The target is an ATP synthase alpha subunit C-terminal domain-containing protein from Alphaproteobacteria.

Target sequence: MKLELAQYREMAAFAQFGSDLDASTQKLLNRGSKLTELLKQKQFSPMTVAEQVISVFCGVRGYLDDIELKDIAQFESKIIEKCKSEKPEIIESISASGKLEEDTEKLLVEIINEFKKNLN

Starting binder sequence: SNSEDEEEDEELLKKWVEMLEVIYSLLVEALKLKKEIKREGGEDEEDKREKYRNLVSALKDLIEELEEEAKDNIIVMAVLDFFIEVYKKELLN

Predicted starting complex, target first:
């Protein structure tokens, strides 16, 4: 049975931060909450589809878990800049296909890992 | 495309983000109920089980609706796929 969105909200009751849940579940829920908030902020920001895909990938795979929301834009900007300078095929592949293919994902992971290693 | 097409795309994205927020809230509530049911097993158990079944059913319906509406938006689908994994791993096992 399908409902209106407002009815789904009522079913959720007043879910607050889930302090009762175990740590691994709470970490997943916190990541999901951060991802949703990130999408809300980005609907006001002009980014290409490839840039948005890279941003969401970082969030979904947990690369943003330890980064405060106010710092995410700079982190992502530097990842995108590094892609453009070192492996432009990443952005070219995403722009051409509209998706993140397995080979392109491996290159992106290398870029992210190299960048995060040099931060610390 | 023209300015009307851009405004429609922005409204659709806003709607889909709202749907993701509700999916998150339903996930949290369902997980809390699942934990309560496993711990207590007492007098309120059948009422909580019914609420739990309704929440899981609502999650399935809303996920499927968003999946159909946003299937061509790689960004929304990436976040939804993450929520689908949580749903499958934490609620369906």
């Amino acid at each position: 049975m399908k409902l209106e969105l407002a009815q789904y909200r009522e079913m959720a009751a007043f879910a607050q931060f889930g302090s009762d849940l175990d740590a691994s579940t709470q970490k997943l829920l916190n990541r999901g909450s951060k991802l949703t908030e990130l999408l809300k902020q980005k609907q006001f920001s002009p980014m290409t589809v490839a840039e948005q895909v890279i941003s969401v990938f970082c969030g979904v795979r947990g690369y943003l878990d330890d980064i405060e929301l106010k710092d995410i834009a700079q982190f992502e900007s530097k990842i995108i800049e590094k892609c453009k300078s070192e492996k432009p095929e990443i952005i070219e592949s995403i722009s051409a296909s509209g998706k993140l293919e397995e080979d392109t994902e491996k290159l992106l992971v290398e870029i992210i890992n190299e960048f995060k290693k040099n931060l610390n | 495309s023209n300015s009307e097409d851009e405004e429609e795309d922005e409204e659709l994205l806003k709607k889909w983000v709202e749907m993701l927020e509700v999916i998150y809230s339903l996930l949290v509530e369902a997980l809390k109920l699942k934990k309560e049911i496993k711990r207590e097993g007492g007098e309120d158990e059948e009422d909580k089980r019914e609420k739990y079944r309704n929440l899981v059913s609502a999650l399935k319906d809303l996920i499927e609706e968003l999946e159909e509406e946003a299937k061509d938006n790689i960004i929304v689908m990436a976040v939804l796929d993450f929520f689908i994994e949580v749903y499958k791993k934490e609620l369906l096992n």

All structures and outcomes here were computed by a prediction model, not measured, and real binding may differ.

Binding-wise, the F82Y variant was predicted to be essentially unchanged. F82, in the binder's third helix, lay against target L28, R31, G32, L35 and V60. Tyrosine kept most of that and hydrogen-bonded to the target's L28 backbone, but lost touch with G32. The site apparently had room for a hydroxyl without rewarding it, so the starting design remained the running best.

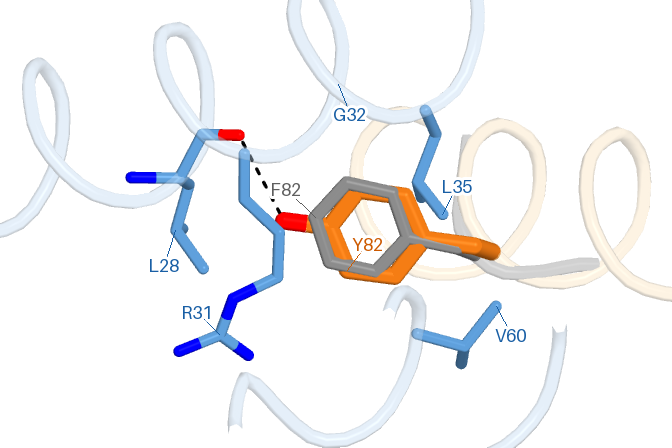
F82Y near target L28, R31, G32, L35 and V60, with the old side chain gray, the new one orange and target residues blue. These views use one predicted model apiece and draw its polar contacts as dashes; the text counts only contacts that most of the models share.

E18F with E21M, both in the first helix, made the binder far inferior to the running best in predicted binding. E18 had only grazed target L5 and R9, while E21 rested on T36 and formed a salt bridge with K40. The variant could not be placed reliably on the target. Removing acids near basic residues was a plausible cause, though neither replacement was tested alone.

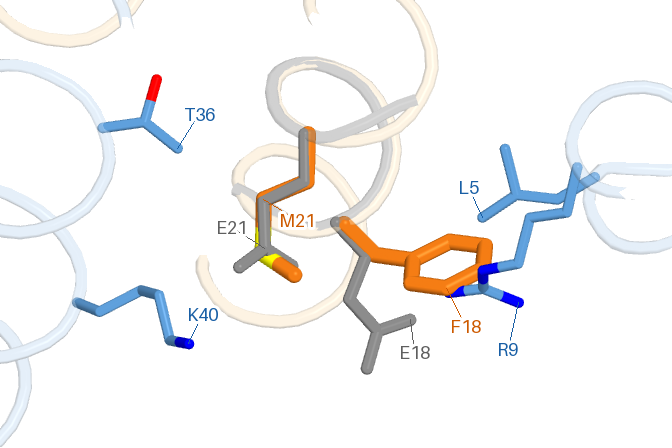
E18F and E21M overlaid on the earlier pose, with target L5, R9, T36 and K40.

L26K plus E29D in the binder gave what was likely a far poorer binder, according to the model. In the first helix, L26 had nestled against target Y8, M11 and A12, with E29 also touching A12. No trustworthy complex emerged. Burying a lysine on that nonpolar patch could have been costly, but aspartate is also shorter than glutamate and less comfortable in a helix.

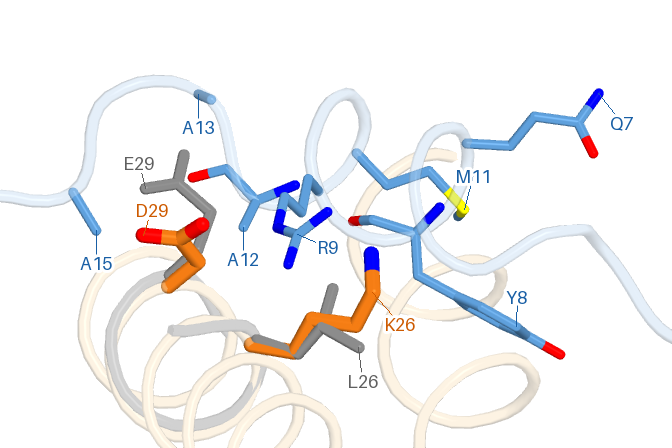
L26K and E29D overlaid on the earlier pose, with target residues including Y8, M11 and A12.

Predicted binding after L26I and V79L was sharply reduced. V79, in the binder's third helix, had sat against target L35 and L39, and the variant's position on the target was uncertain. Both replacements stayed hydrophobic, so shape was the likelier problem: isoleucine branches closer to the backbone than leucine, and leucine needs more room than valine. Either could have been responsible.

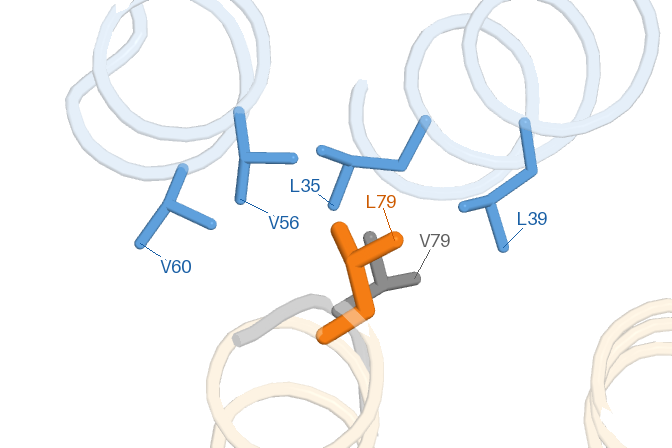
V79L with target L35, L39, V56 and V60.

The variant combining L26N and I75L was plainly impaired in modelled binding. The small, polar N26 only brushed target Y8 and A12 and no longer reached M11. In the third helix, L75 kept isoleucine's contacts with target Q52 and V56 and added L39. Binder E29 and L62 also slipped off target A12 and L5, respectively, so the losses clustered around position 26, making it the more natural suspect.

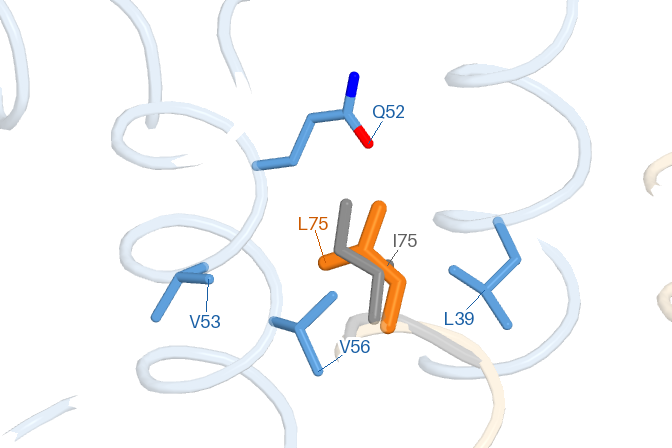
I75L with target L39, Q52, V53 and V56.

V79W alone was expected to leave the binder far inferior to the running best. Where valine had fitted against target L35 and L39, tryptophan yielded no dependable binding arrangement. I read this as a space too tight for a large ring, which would also fit the earlier result involving V79L.

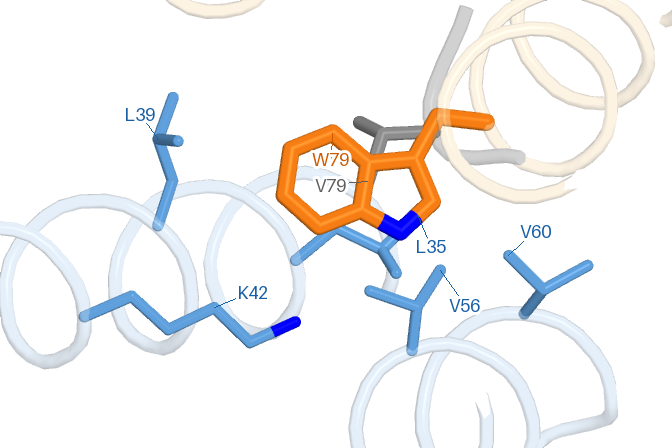
V79W with target L35, L39, K42, V56 and V60.

S25L together with I75L was predicted to be on par with the running best. Binder position 25, in the first helix, remained marginal, with leucine just skimming target A12 and A15. L75 touched target L39 and Q52 but not V56. Since leucine at 75 was tolerated here, suspicion for the earlier L26N/I75L loss fell further on L26N.

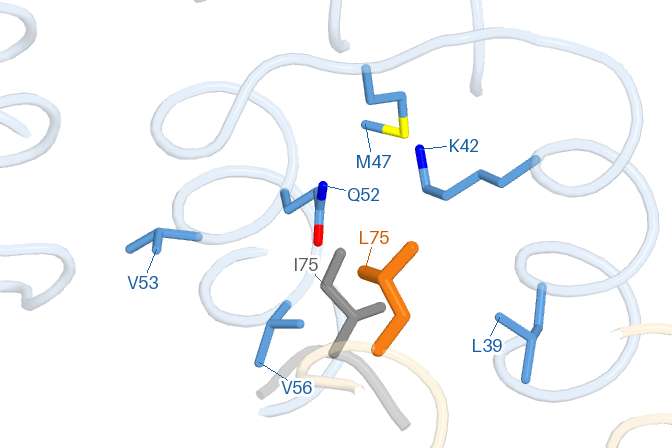
I75L with target L39, K42, M47, Q52, V53 and V56.

Computed binding after D61E and E65R was about unchanged. Both binder positions lay in the second helix, at the fringe of the interface. The longer E61 reached target Y8 and hydrogen-bonded to it, while position 65 traded a faint contact with target K2 for one with Y8. A hydrogen bond at the edge competes with water, which may be why nothing came of it.

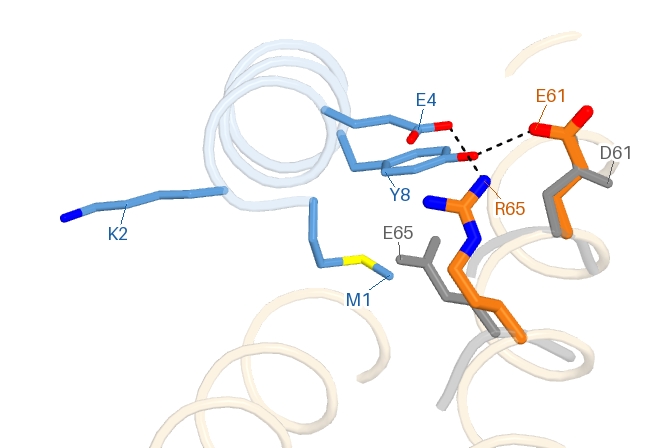
D61E and E65R with target M1, K2, E4 and Y8.

Binding-wise, the M19A/L31K variant also came out level in the prediction. In the first helix, alanine still touched target L5, as methionine had. K31 kept leucine's contact with target L21 and swapped L29 for T25, presumably using its hydrocarbon stem. Binder D61 and E65 picked up contacts with target Y8 while others faded, so gains may have offset losses.

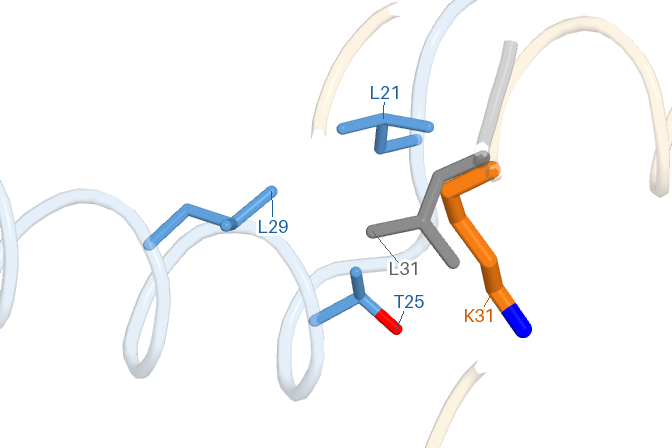
L31K with target L21, T25 and L29.

I75K made the binder superior to the running best in predicted binding. Lysine kept isoleucine's contacts with target Q52 and V56, added L38 and L39, hydrogen-bonded to S55 and formed a salt bridge with target E76. The site seemed to suit a long, flexible chain that could cover nonpolar surface and carry a positive tip out to polar partners. This variant became the running best.

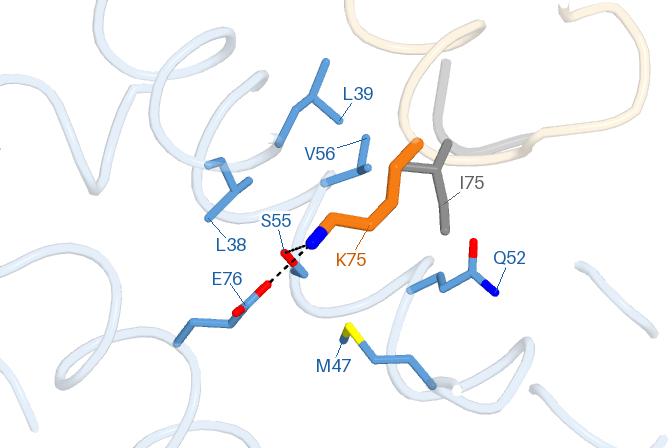
I75K with target L38, L39, M47, Q52, S55, V56 and E76.

K35R with E68Q was likely on par with the running best, going by the model. In the binder's first helix, arginine preserved lysine's hydrogen bond to the backbone of target D20, in a loop, and also leaned on L21. Position 68, in the second helix, had no lasting contact before or after. Either basic side chain evidently served at 35.

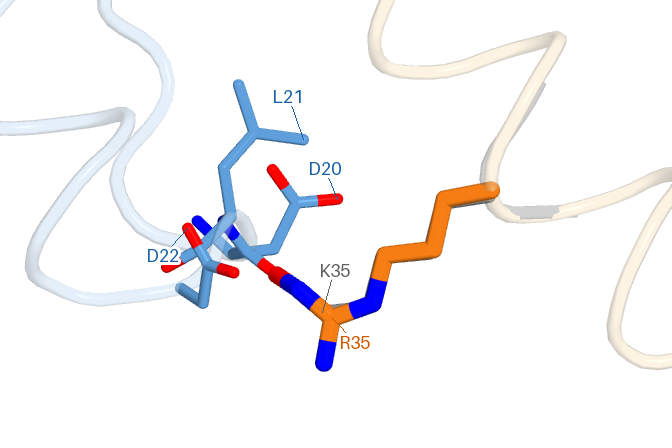
K35R with target D20, L21 and D22.

Binding after K75E was predicted to be plainly reduced. Glutamate still lay along target L39, Q52 and V56 and even found a salt bridge with K42, but it lost L38, S55 and E76. Elsewhere, binder E21 ended up near the like-charged target E37. The reversal suggested that this site preferred a positive charge, and that one salt bridge was no substitute for another.

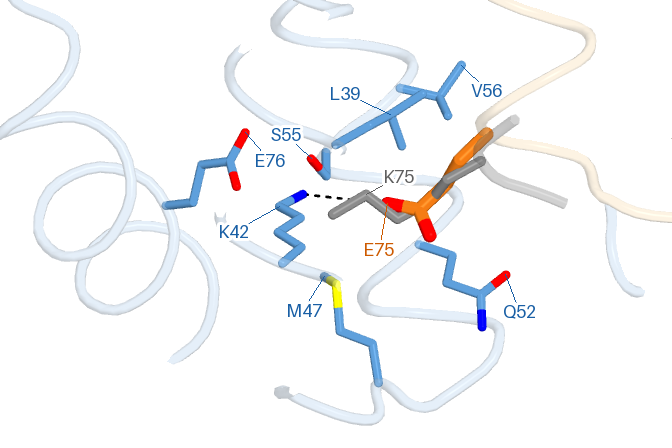
K75E with target L39, K42, M47, Q52, S55, V56 and E76.

The E21D/K75F variant was severely impaired in computed binding. Binder D21 retained the salt bridge to target K40. F75 touched target L38, L39, K42 and V56 but gave up Q52 and the polar links to S55 and E76, and binder V79 came away from L39. A rigid ring disturbing this patch seemed the likelier explanation, although the shorter acid could have contributed.

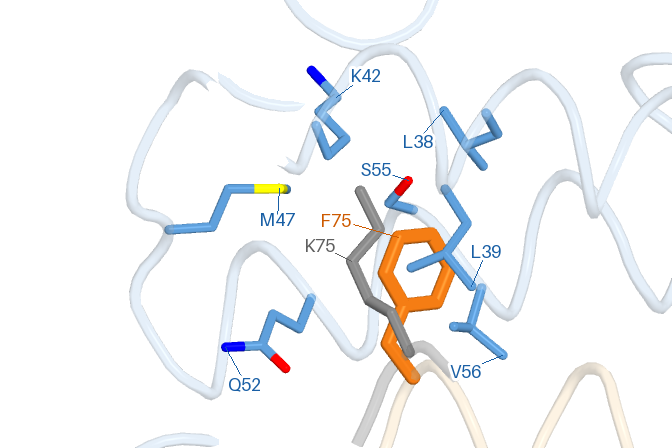
K75F with target L38, L39, K42, M47, Q52, S55 and V56.

L13Y with F82Y left the binder superior to the running best in expected binding, and both were carried forward. In the first helix, L13 had hardly reached target L39, whereas tyrosine hydrogen-bonded to its backbone. Y82 again bonded to the target's L28 backbone while staying against R31, G32 and L35. F82Y had been neutral alone, which hinted at Y13, but that test predated K75, so the credit could not be assigned. Binder K75 lost its bond to target S55 here.

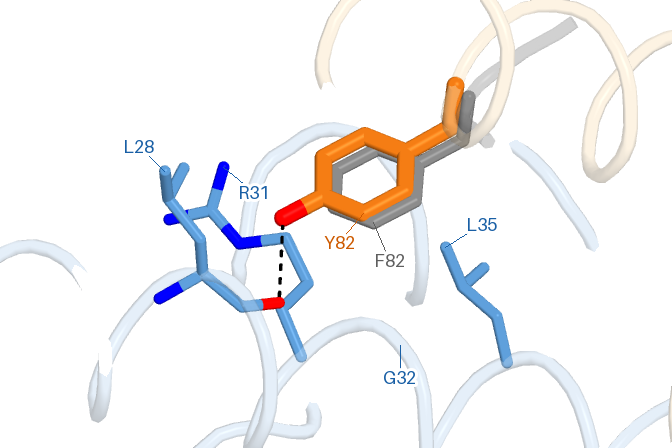
F82Y with target L28, R31, G32 and L35.

K35L plus A58S was modelled as on par with the running best. Binder K35 had been touching target L21 in this design, and leucine lay against both D20 and L21. In the second helix, serine kept alanine's contacts with target Y8 and M11. Position 35 therefore did not seem to need a charge, and 58 accepted another small side chain.

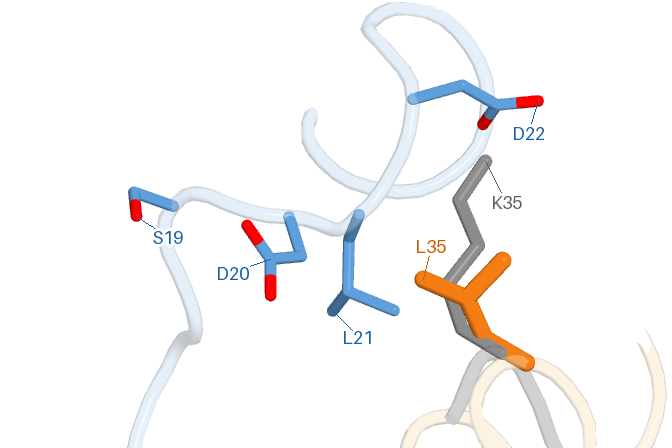
K35L with target S19, D20, L21 and D22.

Predicted binding after Y24H and E29Q, both in the first helix, was improved, making this the running best. Histidine kept tyrosine's hydrogen bond to the target's L29 backbone and its contacts with G32 and S33, though it no longer rested against L29. Q29 touched target A12 as well as A15, and binder L33, K35 and F83 gained contacts with target F17, S19 and T36, respectively. A smaller ring and a neutral amide beside the alanines may have allowed closer seating, but their effects were not separated.

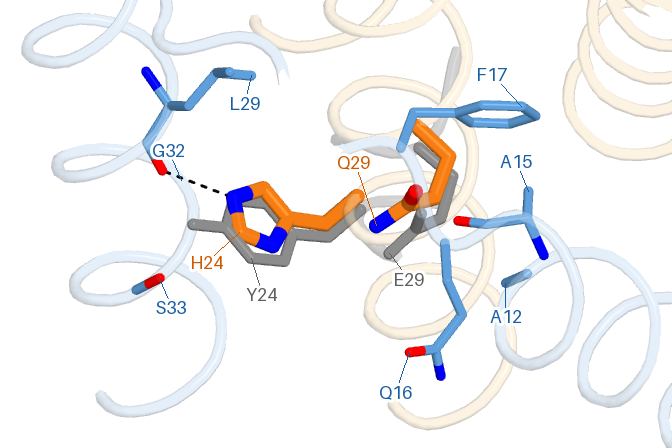
Y24H and E29Q with target A12, A15, Q16, F17, L29, G32 and S33.

Binding-wise, the L33I/F83Y variant was predicted to be plainly impaired. In the first helix, isoleucine lost leucine's contact with target F17. In the third, Y83 hydrogen-bonded to the target's G32 backbone but let go of T36. Binder H24 also lost its hydrogen bond and its hold on G32 and S33. The added hydroxyl may have displaced that histidine, though the lost F17 contact could have mattered too.

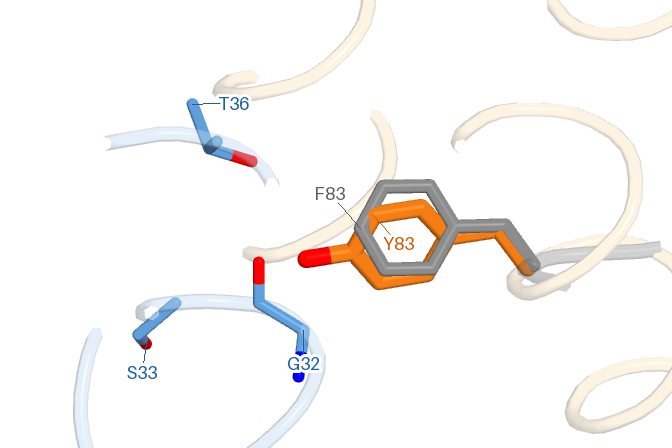
F83Y with target G32, S33 and T36.

V28T with E65P left the binder on par with the running best in computed binding. Threonine, close to valine in shape, still touched target L29 from the first helix. Binder position 65 lost only glancing contacts with target K2 and L3. Proline usually strains a helix, and the contacts did not explain why it cost nothing here.

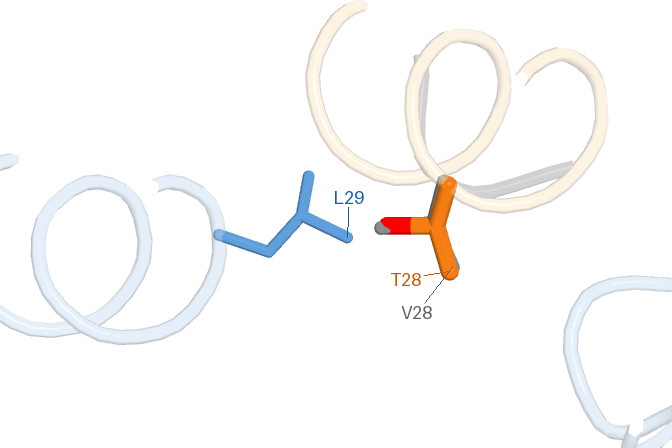
V28T with target L29.

V22I in the binder was likewise predicted to be level with the running best. Valine, in the first helix, had touched target L5, Y8 and R9, and isoleucine shifted to Y8, R9 and A12. Binder S25 and Q29 gained hydrogen bonds to the target backbone, while M19, L26 and L33 lost contacts. The extra carbon seemed to rearrange the interface without a net benefit, and valine stayed.

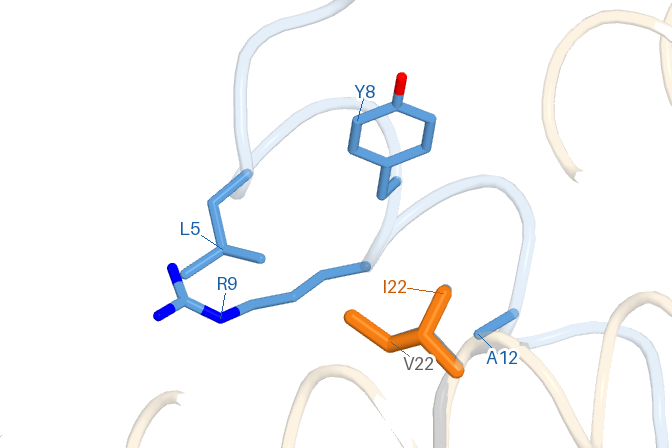
V22I with target L5, Y8, R9 and A12.

The overall best design carried L13Y, Y24H, E29Q, I75K and F82Y. It had a confidently modelled interface and was predicted to bind far better than the start.

Final binder sequence: SNSEDEEEDEELYKKWVEMLEVIHSLLVQALKLKKEIKREGGEDEEDKREKYRNLVSALKDLIEELEEEAKDNIKVMAVLDYFIEVYKKELLN

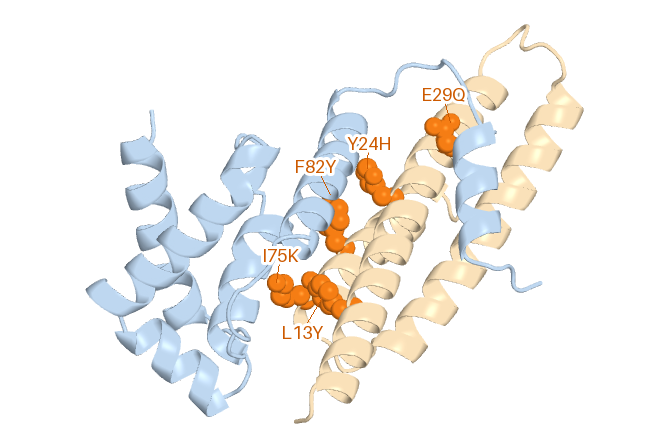
The final complex, with the target pale blue, the binder pale orange and side chains that differ from the start as orange spheres.

The predictions favored an interface carried by the binder's first and third helices, with support from the second. Close-fitting nonpolar side chains formed its core: V22 and L26 on the target helix bearing Y8, M11 and A12, a small residue at 58 beside them, and V79 against target L35 and L39. Every variant that replaced L26 or V79 fared worse, though only V79W was tested alone.

At binder position 75, the predictions favored lysine over isoleucine or glutamate. In the final model it lay against target L39, M47 and Q52 without the E76 salt bridge, so its long stem may have mattered as well as its charge. They also favored, as pairs, tyrosines at 13 and 82 bonding to the target backbone, and histidine at 24 with glutamine at 29. Binder E18 and E21 formed salt bridges with target R9 and K40, and were best kept acidic, with L33 and F83 retained against target F17 and G32/T36.

Binder positions 19, 25, 28, 31, 35, 61, 65 and 68 tolerated the replacements tried without predicted gain. The things to avoid were bulk at 79, an acid at 75 and, less certainly, an aromatic ring at 75, a polar or differently branched residue at 26, and the L33I/F83Y combination.